Covering a greasy patch on a protein is favorable, but stripping water from the charged and polar groups beside it is costly unless they find new partners. That is the problem on this surface of helices, strands and loops, part of a minor capsid protein from the Terrabacteria group. All structures and binding effects here are model predictions, not experimental findings.

Target sequence: MELDLMESVRSRLKAAGIGNVYARLADAARHDEFTVLSFAAPMRPECFFDMSMDIAARVTVVCLRHSDFEAMADATAAFDALRADPPESANGSYRLTGMDISLPSPVTWDESGRLAWAFDMNLTIERKDA

Starting nanobody: QVQLQESGGGLVQPGGSLRLSCAASGRDFSIFEISWFRQAPGKEREFVAVAEIFLGTTFYADSVQGRFTVSRDDAKNTVYLQMNSLKPEDTAVYYCAIFAELRRRHFGLYWGQGTQVTVSS

Co-folded model of the target and the binder:
Amino acid sequence: MELDLMESVRSRLKAAGIGNVYARLADAARHDEFTVLSFAAPMRPECFFDMSMDIAARVTVVCLRHSDFEAMADATAAFDALRADPPESANGSYRLTGMDISLPSPVTWDESGRLAWAFDMNLTIERKDA
Amino acid sequence: QVQLQESGGGLVQPGGSLRLSCAASGRDFSIFEISWFRQAPGKEREFVAVAEIFLGTTFYADSVQGRFTVSRDDAKNTVYLQMNSLKPEDTAVYYCAIFAELRRRHFGLYWGQGTQVTVSS
Repeated sequence: MELDLMESVRSRLKAAGIGNVYARLADAARHDEFTVLSFAAPMRPECFFDMSMDIAARVTVVCLRHSDFEAMADATAAFDALRADPPESANGSYRLTGMDISLPSPVTWDESGRLAWAFDMNLTIERKDA
Repeated sequence: QVQLQESGGGLVQPGGSLRLSCAASGRDFSIFEISWFRQAPGKEREFVAVAEIFLGTTFYADSVQGRFTVSRDDAKNTVYLQMNSLKPEDTAVYYCAIFAELRRRHFGLYWGQGTQVTVSS
């Protein structure tokens, strides 16, 4: 059973009316404006006696728009939506056991100097085997 | 300051195999994903495969599912695309791309120069 964490995040943002949300580079790379979700920072899985695994994961949300105000507004809306409806698994591949979301802040994007707004979700999940 | 180098392309007969490599180099960067794209003459660039670095999750375009496999060599910071059962419609320039954070809060999408794969009877 494939881990559906990124799709769970994407679906919450879509339900909140935030368009152009991509969980993969391939989908985002074809667009001038997007919201892209990526795992950030290394994490160490921990195994328990029952063979389940708890994972500390960081998901970075980056909103890139032509307008800095639109990027900020969409990042803020994304932050609010995920805080209000934490991304539980739809296919049962994990259970969300913890979440801490940073406030959106401006970031730079690529060498063109475009501005984006981003925040991090620090998640703890228990992965479910088969 | 991320540099990508693809290699391993060439001419192969239908049904044959090739293994492409993408080596990433540089300092002070964190890679989120490594992807393979391809562009056939006169067509738009299309997605082929992706490997998430952290959890090792892979995903493939429908047209290559079951024939192509992504793998990694963590020691060499290199990603491979094993292409089996090649067809003439797989003929394209193949590119690797990464989504990465370079230094604090500087994000980017970085592309290699591409490697030609030609499948002909």

Numbering is sequential along each chain, not by an antibody scheme. Substitutions are always in the binder, and each mutant is built on and compared with the baseline, the best design so far.

## Mutant 1

Problem: Are Phe99→Tyr and Arg104→Ser, both in CDR3, predicted to impair binding?

Solution: No, predicted binding improves, and both enter the baseline. Tyr99 keeps the ring's contacts with target Leu25, Val36 and Trp109, and now hydrogen-bonds to target Ser38 instead of packing against it. That polar partner may help, but position 104, with no steady contact either way, could also contribute.

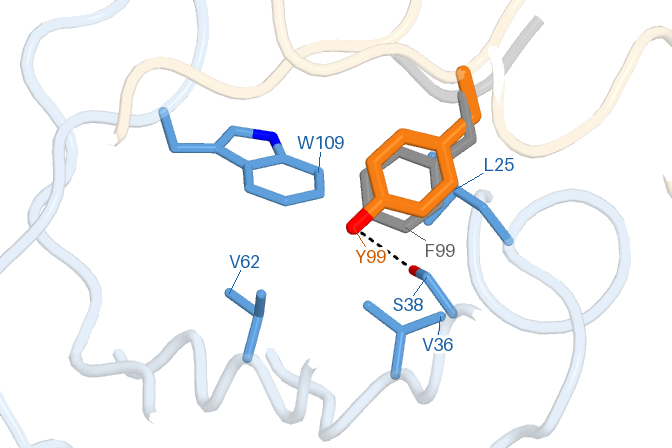
Phe99→Tyr near target Leu25, Ser38 and Trp109, with the old side chain gray, the new one orange and target residues blue. Here and below, any dashes link polar atoms that lie close in one sampled model; the text counts only contacts that most of the models share.

## Mutant 2

Problem: True or false: Glu33→Arg, Arg105→Tyr and Phe107→Ile change predicted binding very little.

Solution: False; it deteriorates sharply, and no reliable pose emerges. In the baseline, CDR1's Glu33 hydrogen-bonds to the backbone of target Leu25 and Ala26. In CDR3, Arg105 forms a salt bridge with target Asp120, and Phe107 covers target Thr60, Val62, Val107 and Trp109. Reversing a charge, removing another or shrinking the ring could each be responsible.

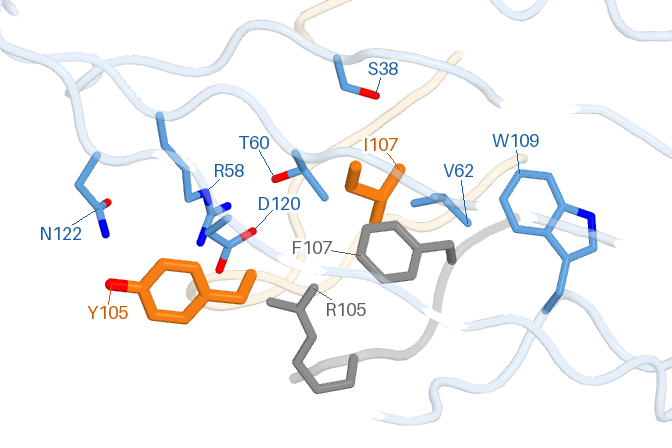
Arg105→Tyr and Phe107→Ile laid onto the earlier pose, near target Val62, Trp109 and Asp120.

## Mutant 3

Problem: Which way does predicted binding move with Leu55→Thr and Thr57→Arg in CDR2?

Solution: Steeply downward, with no dependable placement of the binder. Leu55 lies against target Leu3 and Phe39, while Thr57 has no steady partner. Less hydrophobic cover or the added charge might hurt in this baseline.

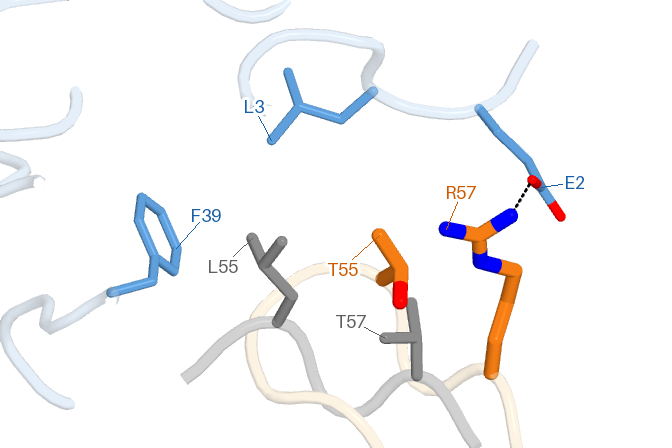
Leu55→Thr and Thr57→Arg with target Glu2, Leu3 and Phe39.

## Mutant 4

Problem: Which is predicted to bind more tightly, the baseline or the mutant with Asp28→Ser and His106→Thr?

Solution: The mutant, which becomes the baseline. In CDR3, Thr106 packs against target Thr108, replacing histidine's hydrogen bond there. CDR1's position 28 stays without steady contact, and binder Phe32 loses target Ala40. The compact threonine may fit better, but the contacts do not clearly explain the gain.

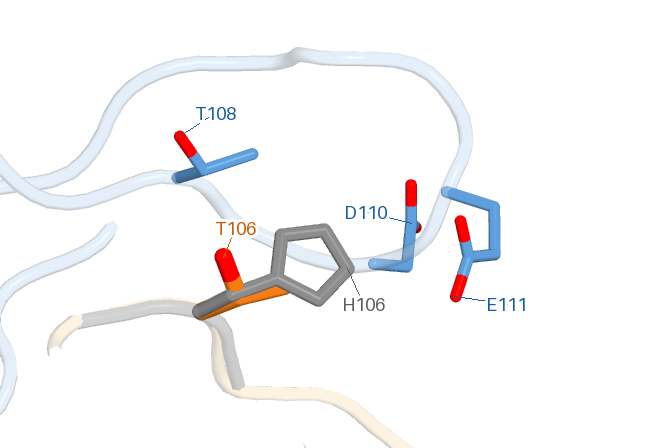
His106→Thr beside target Thr108 and Asp110.

## Mutant 5

Problem: Do Phe54→Met and Leu55→Asn in CDR2 impair modelled binding?

Solution: Yes, so the baseline stands. Both old side chains rest on target Phe39. In a shifted pose, Met54 keeps Phe39 and reaches target Leu3, Leu5 and Met6, while Asn55 hydrogen-bonds to Leu3's backbone. CDR1 gains backbone bonds, but binder Glu33 loses target Arg24 and its bond to Leu25. The new contacts apparently do not repay the losses.

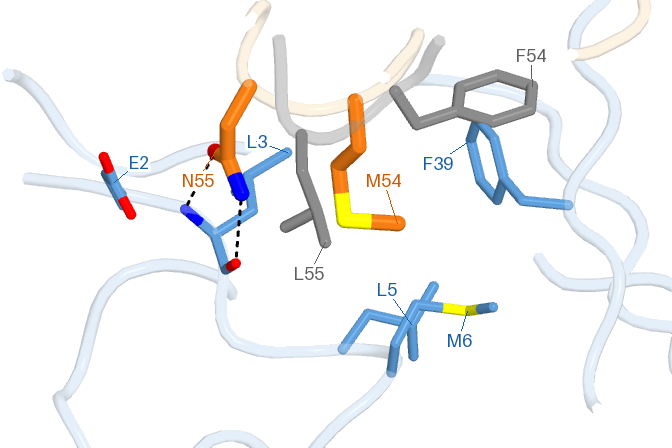
Phe54→Met and Leu55→Asn near target Leu3, Met6 and Phe39, with the old binder laid onto the new pose.

## Mutant 6

Problem: True or false: Glu52→Ala and Gly108→Asp leave predicted binding nearly unchanged.

Solution: False; it falls greatly, and the pose becomes uncertain. CDR2's Glu52 lies against target Arg24, and CDR3's Gly108 grazes target Trp109 and Asp110. Alanine removes an acid beside a positive charge, while aspartate adds bulk and an acid beside a negative one. Either could be costly.

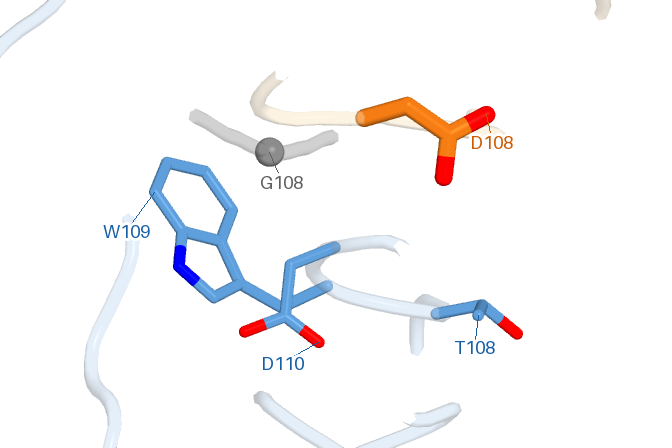
Gly108→Asp beside target Trp109 and Asp110.

## Mutant 7

Problem: In which direction do Phe32→Leu, Leu55→Thr and Thr57→Arg move predicted binding?

Solution: Upward, and all three are carried forward. In CDR1, Leu32 contacts target Ala40 instead of Ser38. Thr55 keeps target Phe39, although Arg57 approaches the like-charged target Arg24. Binder Glu52 gains a salt bridge with Arg24, and binder Phe54 reaches target Pro42.

The same CDR2 pair fares badly in mutant 3, so context matters. Leu32 may let the loops settle differently, though positions 28 and 106 have also changed since then.

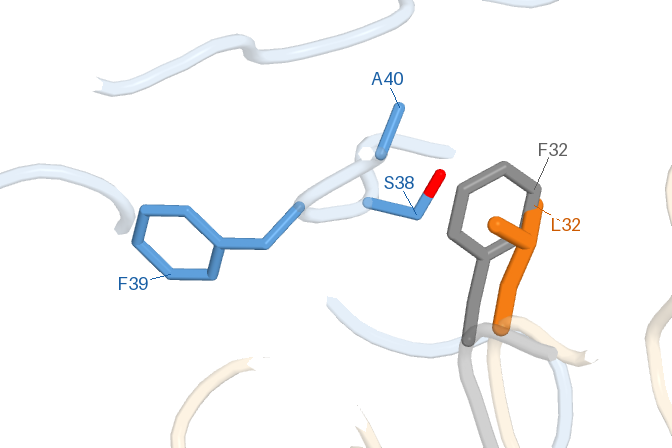
Phe32→Leu with target Ser38, Phe39 and Ala40.

## Mutant 8

Problem: Compare the baseline with the CDR2 mutant Val50→Glu, Phe54→Leu. Which is expected to bind more tightly?

Solution: The baseline, by far. Leu54 keeps phenylalanine's partners, target Phe39 through Pro42. Val50 packs against target Arg24 and Ala26, whereas Glu50 hydrogen-bonds to the backbone of target Leu25 and Ala26. Binder Glu33 loses its Ala26 bond, and binder Phe37 and Glu52 lose packing. Two acids may be competing for one site, though the missing ring could also matter.

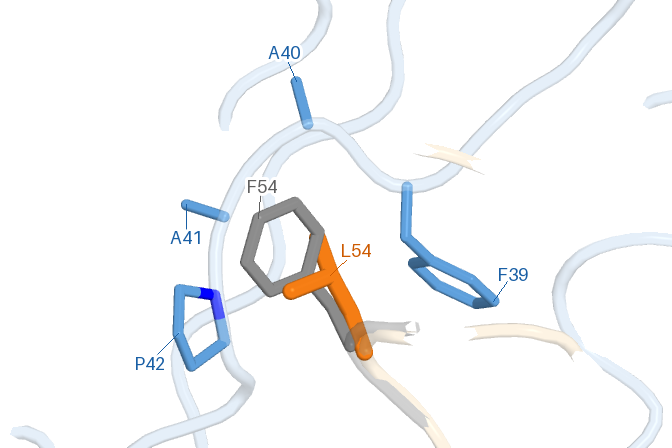
Phe54→Leu against target Phe39, Ala40, Ala41 and Pro42.

## Mutant 9

Problem: Is binding predicted to suffer from Tyr99→Phe and Thr106→Ser?

Solution: Yes, severely. Phe99 retains target Leu25, Val36 and Trp109. Thr106 packs against target Thr108 and Asp110, but serine, a methyl group smaller, only brushes Thr108. Binder Leu32 and Phe37 also lose target Ala40 and Ala29, respectively, suggesting a looser fit from either substitution.

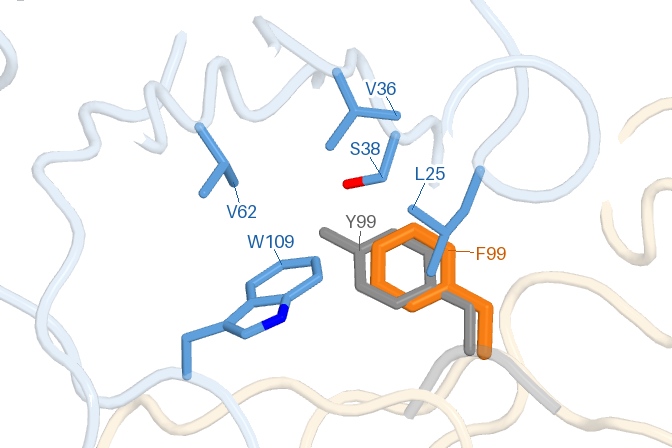
Tyr99→Phe among target Leu25, Val36 and Trp109.

## Mutant 10

Problem: True or false: Ser35→Glu, Gly108→Asp and Tyr110→Phe have little effect on computed binding.

Solution: False; it drops sharply, leaving no trustworthy pose. The original residues make only glancing contacts: CDR1's Ser35 with target Ala26, and CDR3's Gly108 and Tyr110 around target Asp110. Both mutants containing Asp108 fare badly, consistent with crowding or repulsion, but neither tests it alone.

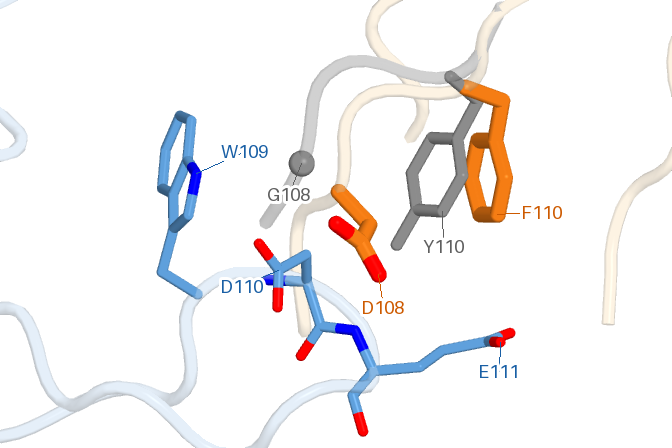
Gly108→Asp and Tyr110→Phe laid onto the earlier pose, near target Trp109, Asp110 and Glu111.

## Mutant 11

Problem: Where does predicted binding go with Phe59→Val and Tyr99→Phe?

Solution: Far downward. CDR2's Phe59 lies against target Arg24, which valine scarcely reaches. Phe99 keeps its neighbors and adds target Ser38, yet binder Leu32 again loses target Ala40. This repeat suggests that tyrosine's hydroxyl matters, although it has no steady hydrogen bond to the target in this baseline.

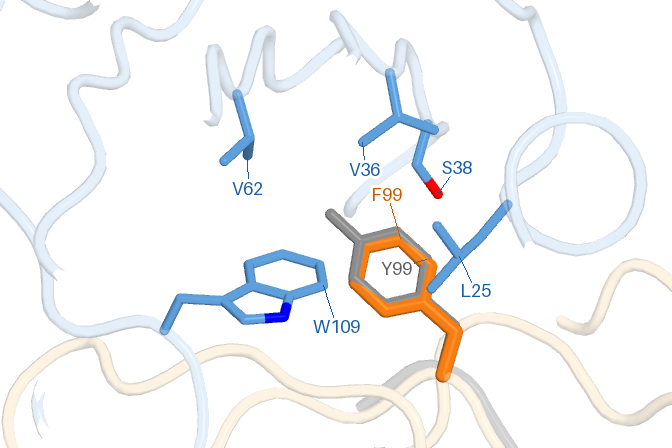
Tyr99→Phe near target Leu25, Ser38 and Trp109.

## Mutant 12

Problem: Which has the tighter predicted binding, the baseline or the mutant with Thr55→Ser and Phe59→Ser?

Solution: Neither; they look equivalent, and the baseline stays. Ser55 still touches target Phe39, though binder Phe37 loses target Ala29. Ser59 trades packing against target Arg24 for a hydrogen bond to it. The ring thus seems replaceable, perhaps because serine offers an interaction that valine cannot.

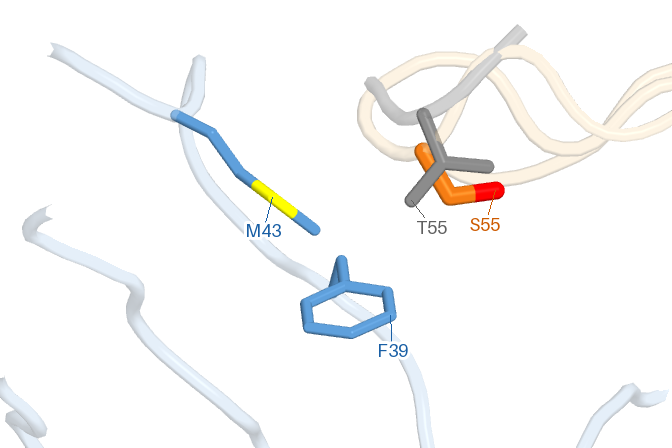
Thr55→Ser with target Phe39 and Met43.

## Mutant 13

Problem: Do Leu32→Val and Thr106→Gly weaken predicted binding?

Solution: Yes, greatly, and the binder has no convincing pose. Leu32 reaches target Ala40, and Thr106 sits against target Thr108 and Asp110. Valine shortens the reach, while glycine removes a side chain and may loosen CDR3. Their effects cannot be separated.

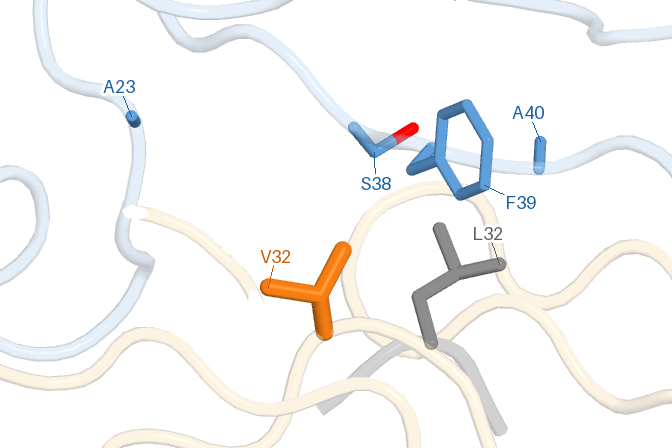
Leu32→Val near target Ser38, Phe39 and Ala40.

## Mutant 14

Problem: True or false: Thr55→Ser and Tyr110→Trp barely alter predicted binding.

Solution: False; it improves, and both join the baseline. Ser55 keeps target Phe39. Tyr110 grazes target Asp110 and Glu111, Trp110 only Asp110, and binder Tyr99 loses target Val36. These contacts do not explain the gain. Ser55 also appears in the neutral mutant 12, which hints at tryptophan without isolating it.

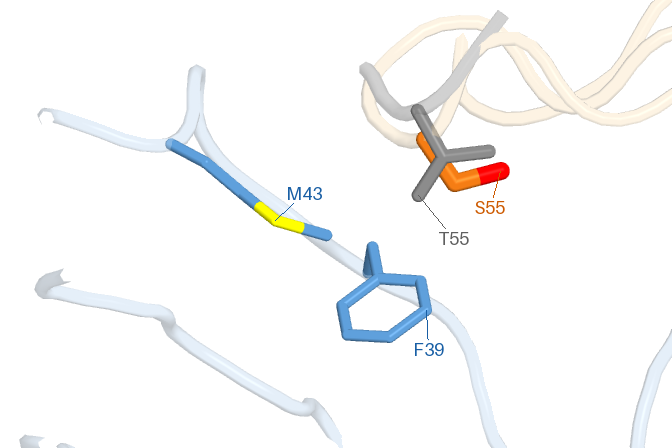
Thr55→Ser beside target Phe39 and Met43.

## Mutant 15

Problem: Which way do Glu101→Gln and Leu109→Tyr in CDR3 shift predicted binding?

Solution: Sharply downward, with no reliable pose. Leu109 packs against target Leu25, where a larger, partly polar ring may not fit. Glu101 has no steady target contact, but its charge could matter indirectly.

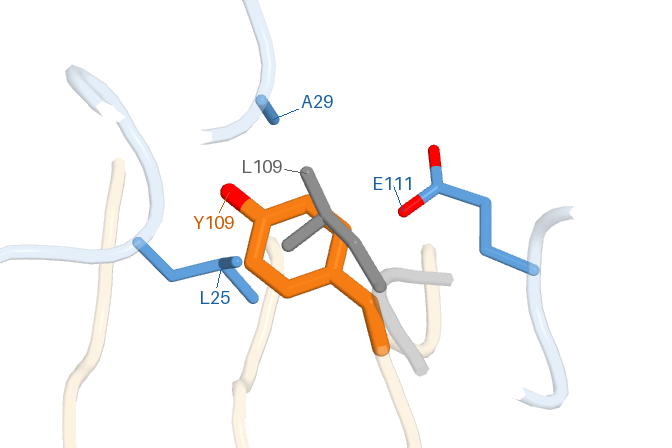
Leu109→Tyr near target Leu25, Ala29 and Glu111.

## What the target wants

The best design is mutant 14, predicted to bind far better than the start and with a confidently modelled interface. It carries Asp28→Ser, Phe32→Leu, Leu55→Ser, Thr57→Arg, Phe99→Tyr, Arg104→Ser, His106→Thr and Tyr110→Trp.

Final sequence: QVQLQESGGGLVQPGGSLRLSCAASGRSFSILEISWFRQAPGKEREFVAVAEIFSGRTFYADSVQGRFTVSRDDAKNTVYLQMNSLKPEDTAVYYCAIYAELRSRTFGLWWGQGTQVTVSS

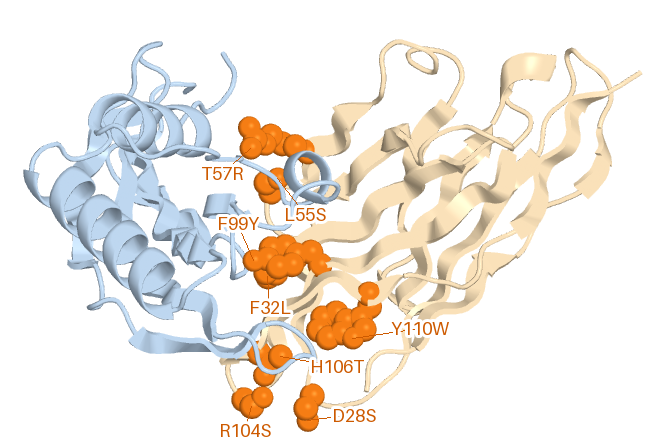
The final complex, target pale blue and binder pale orange, with side chains that differ from the start as orange spheres.

Along the target's strands, the predictions favor a CDR3 with backbone hydrogen bonds to target Thr108 and Asp110. It offers a positive Arg105 to target Asp120, a compact Thr106 to Thr108, and an aromatic Phe107 to the patch around target Val62 and Trp109. Binder Tyr99 and Leu109 supply hydrophobic cover for target Leu25.

Around target Arg24 to Ala29, they favor acids at binder 33 and 52, for the backbone and the arginine respectively, with nonpolar Phe37, Phe47 and Val50 over Ala26. Binder 59 can apparently pack or hydrogen-bond. Target Phe39 to Pro42 suits binder Leu32, an aromatic Phe54 and a small Ser55, while binder Arg57 pairs with target Glu7.

The predictions discourage added acids at binder 35, 50 or 108, shrinking Leu32 or Thr106, removing Tyr99's hydroxyl and enlarging Leu109. Each warning comes from combined substitutions, so it remains an inference.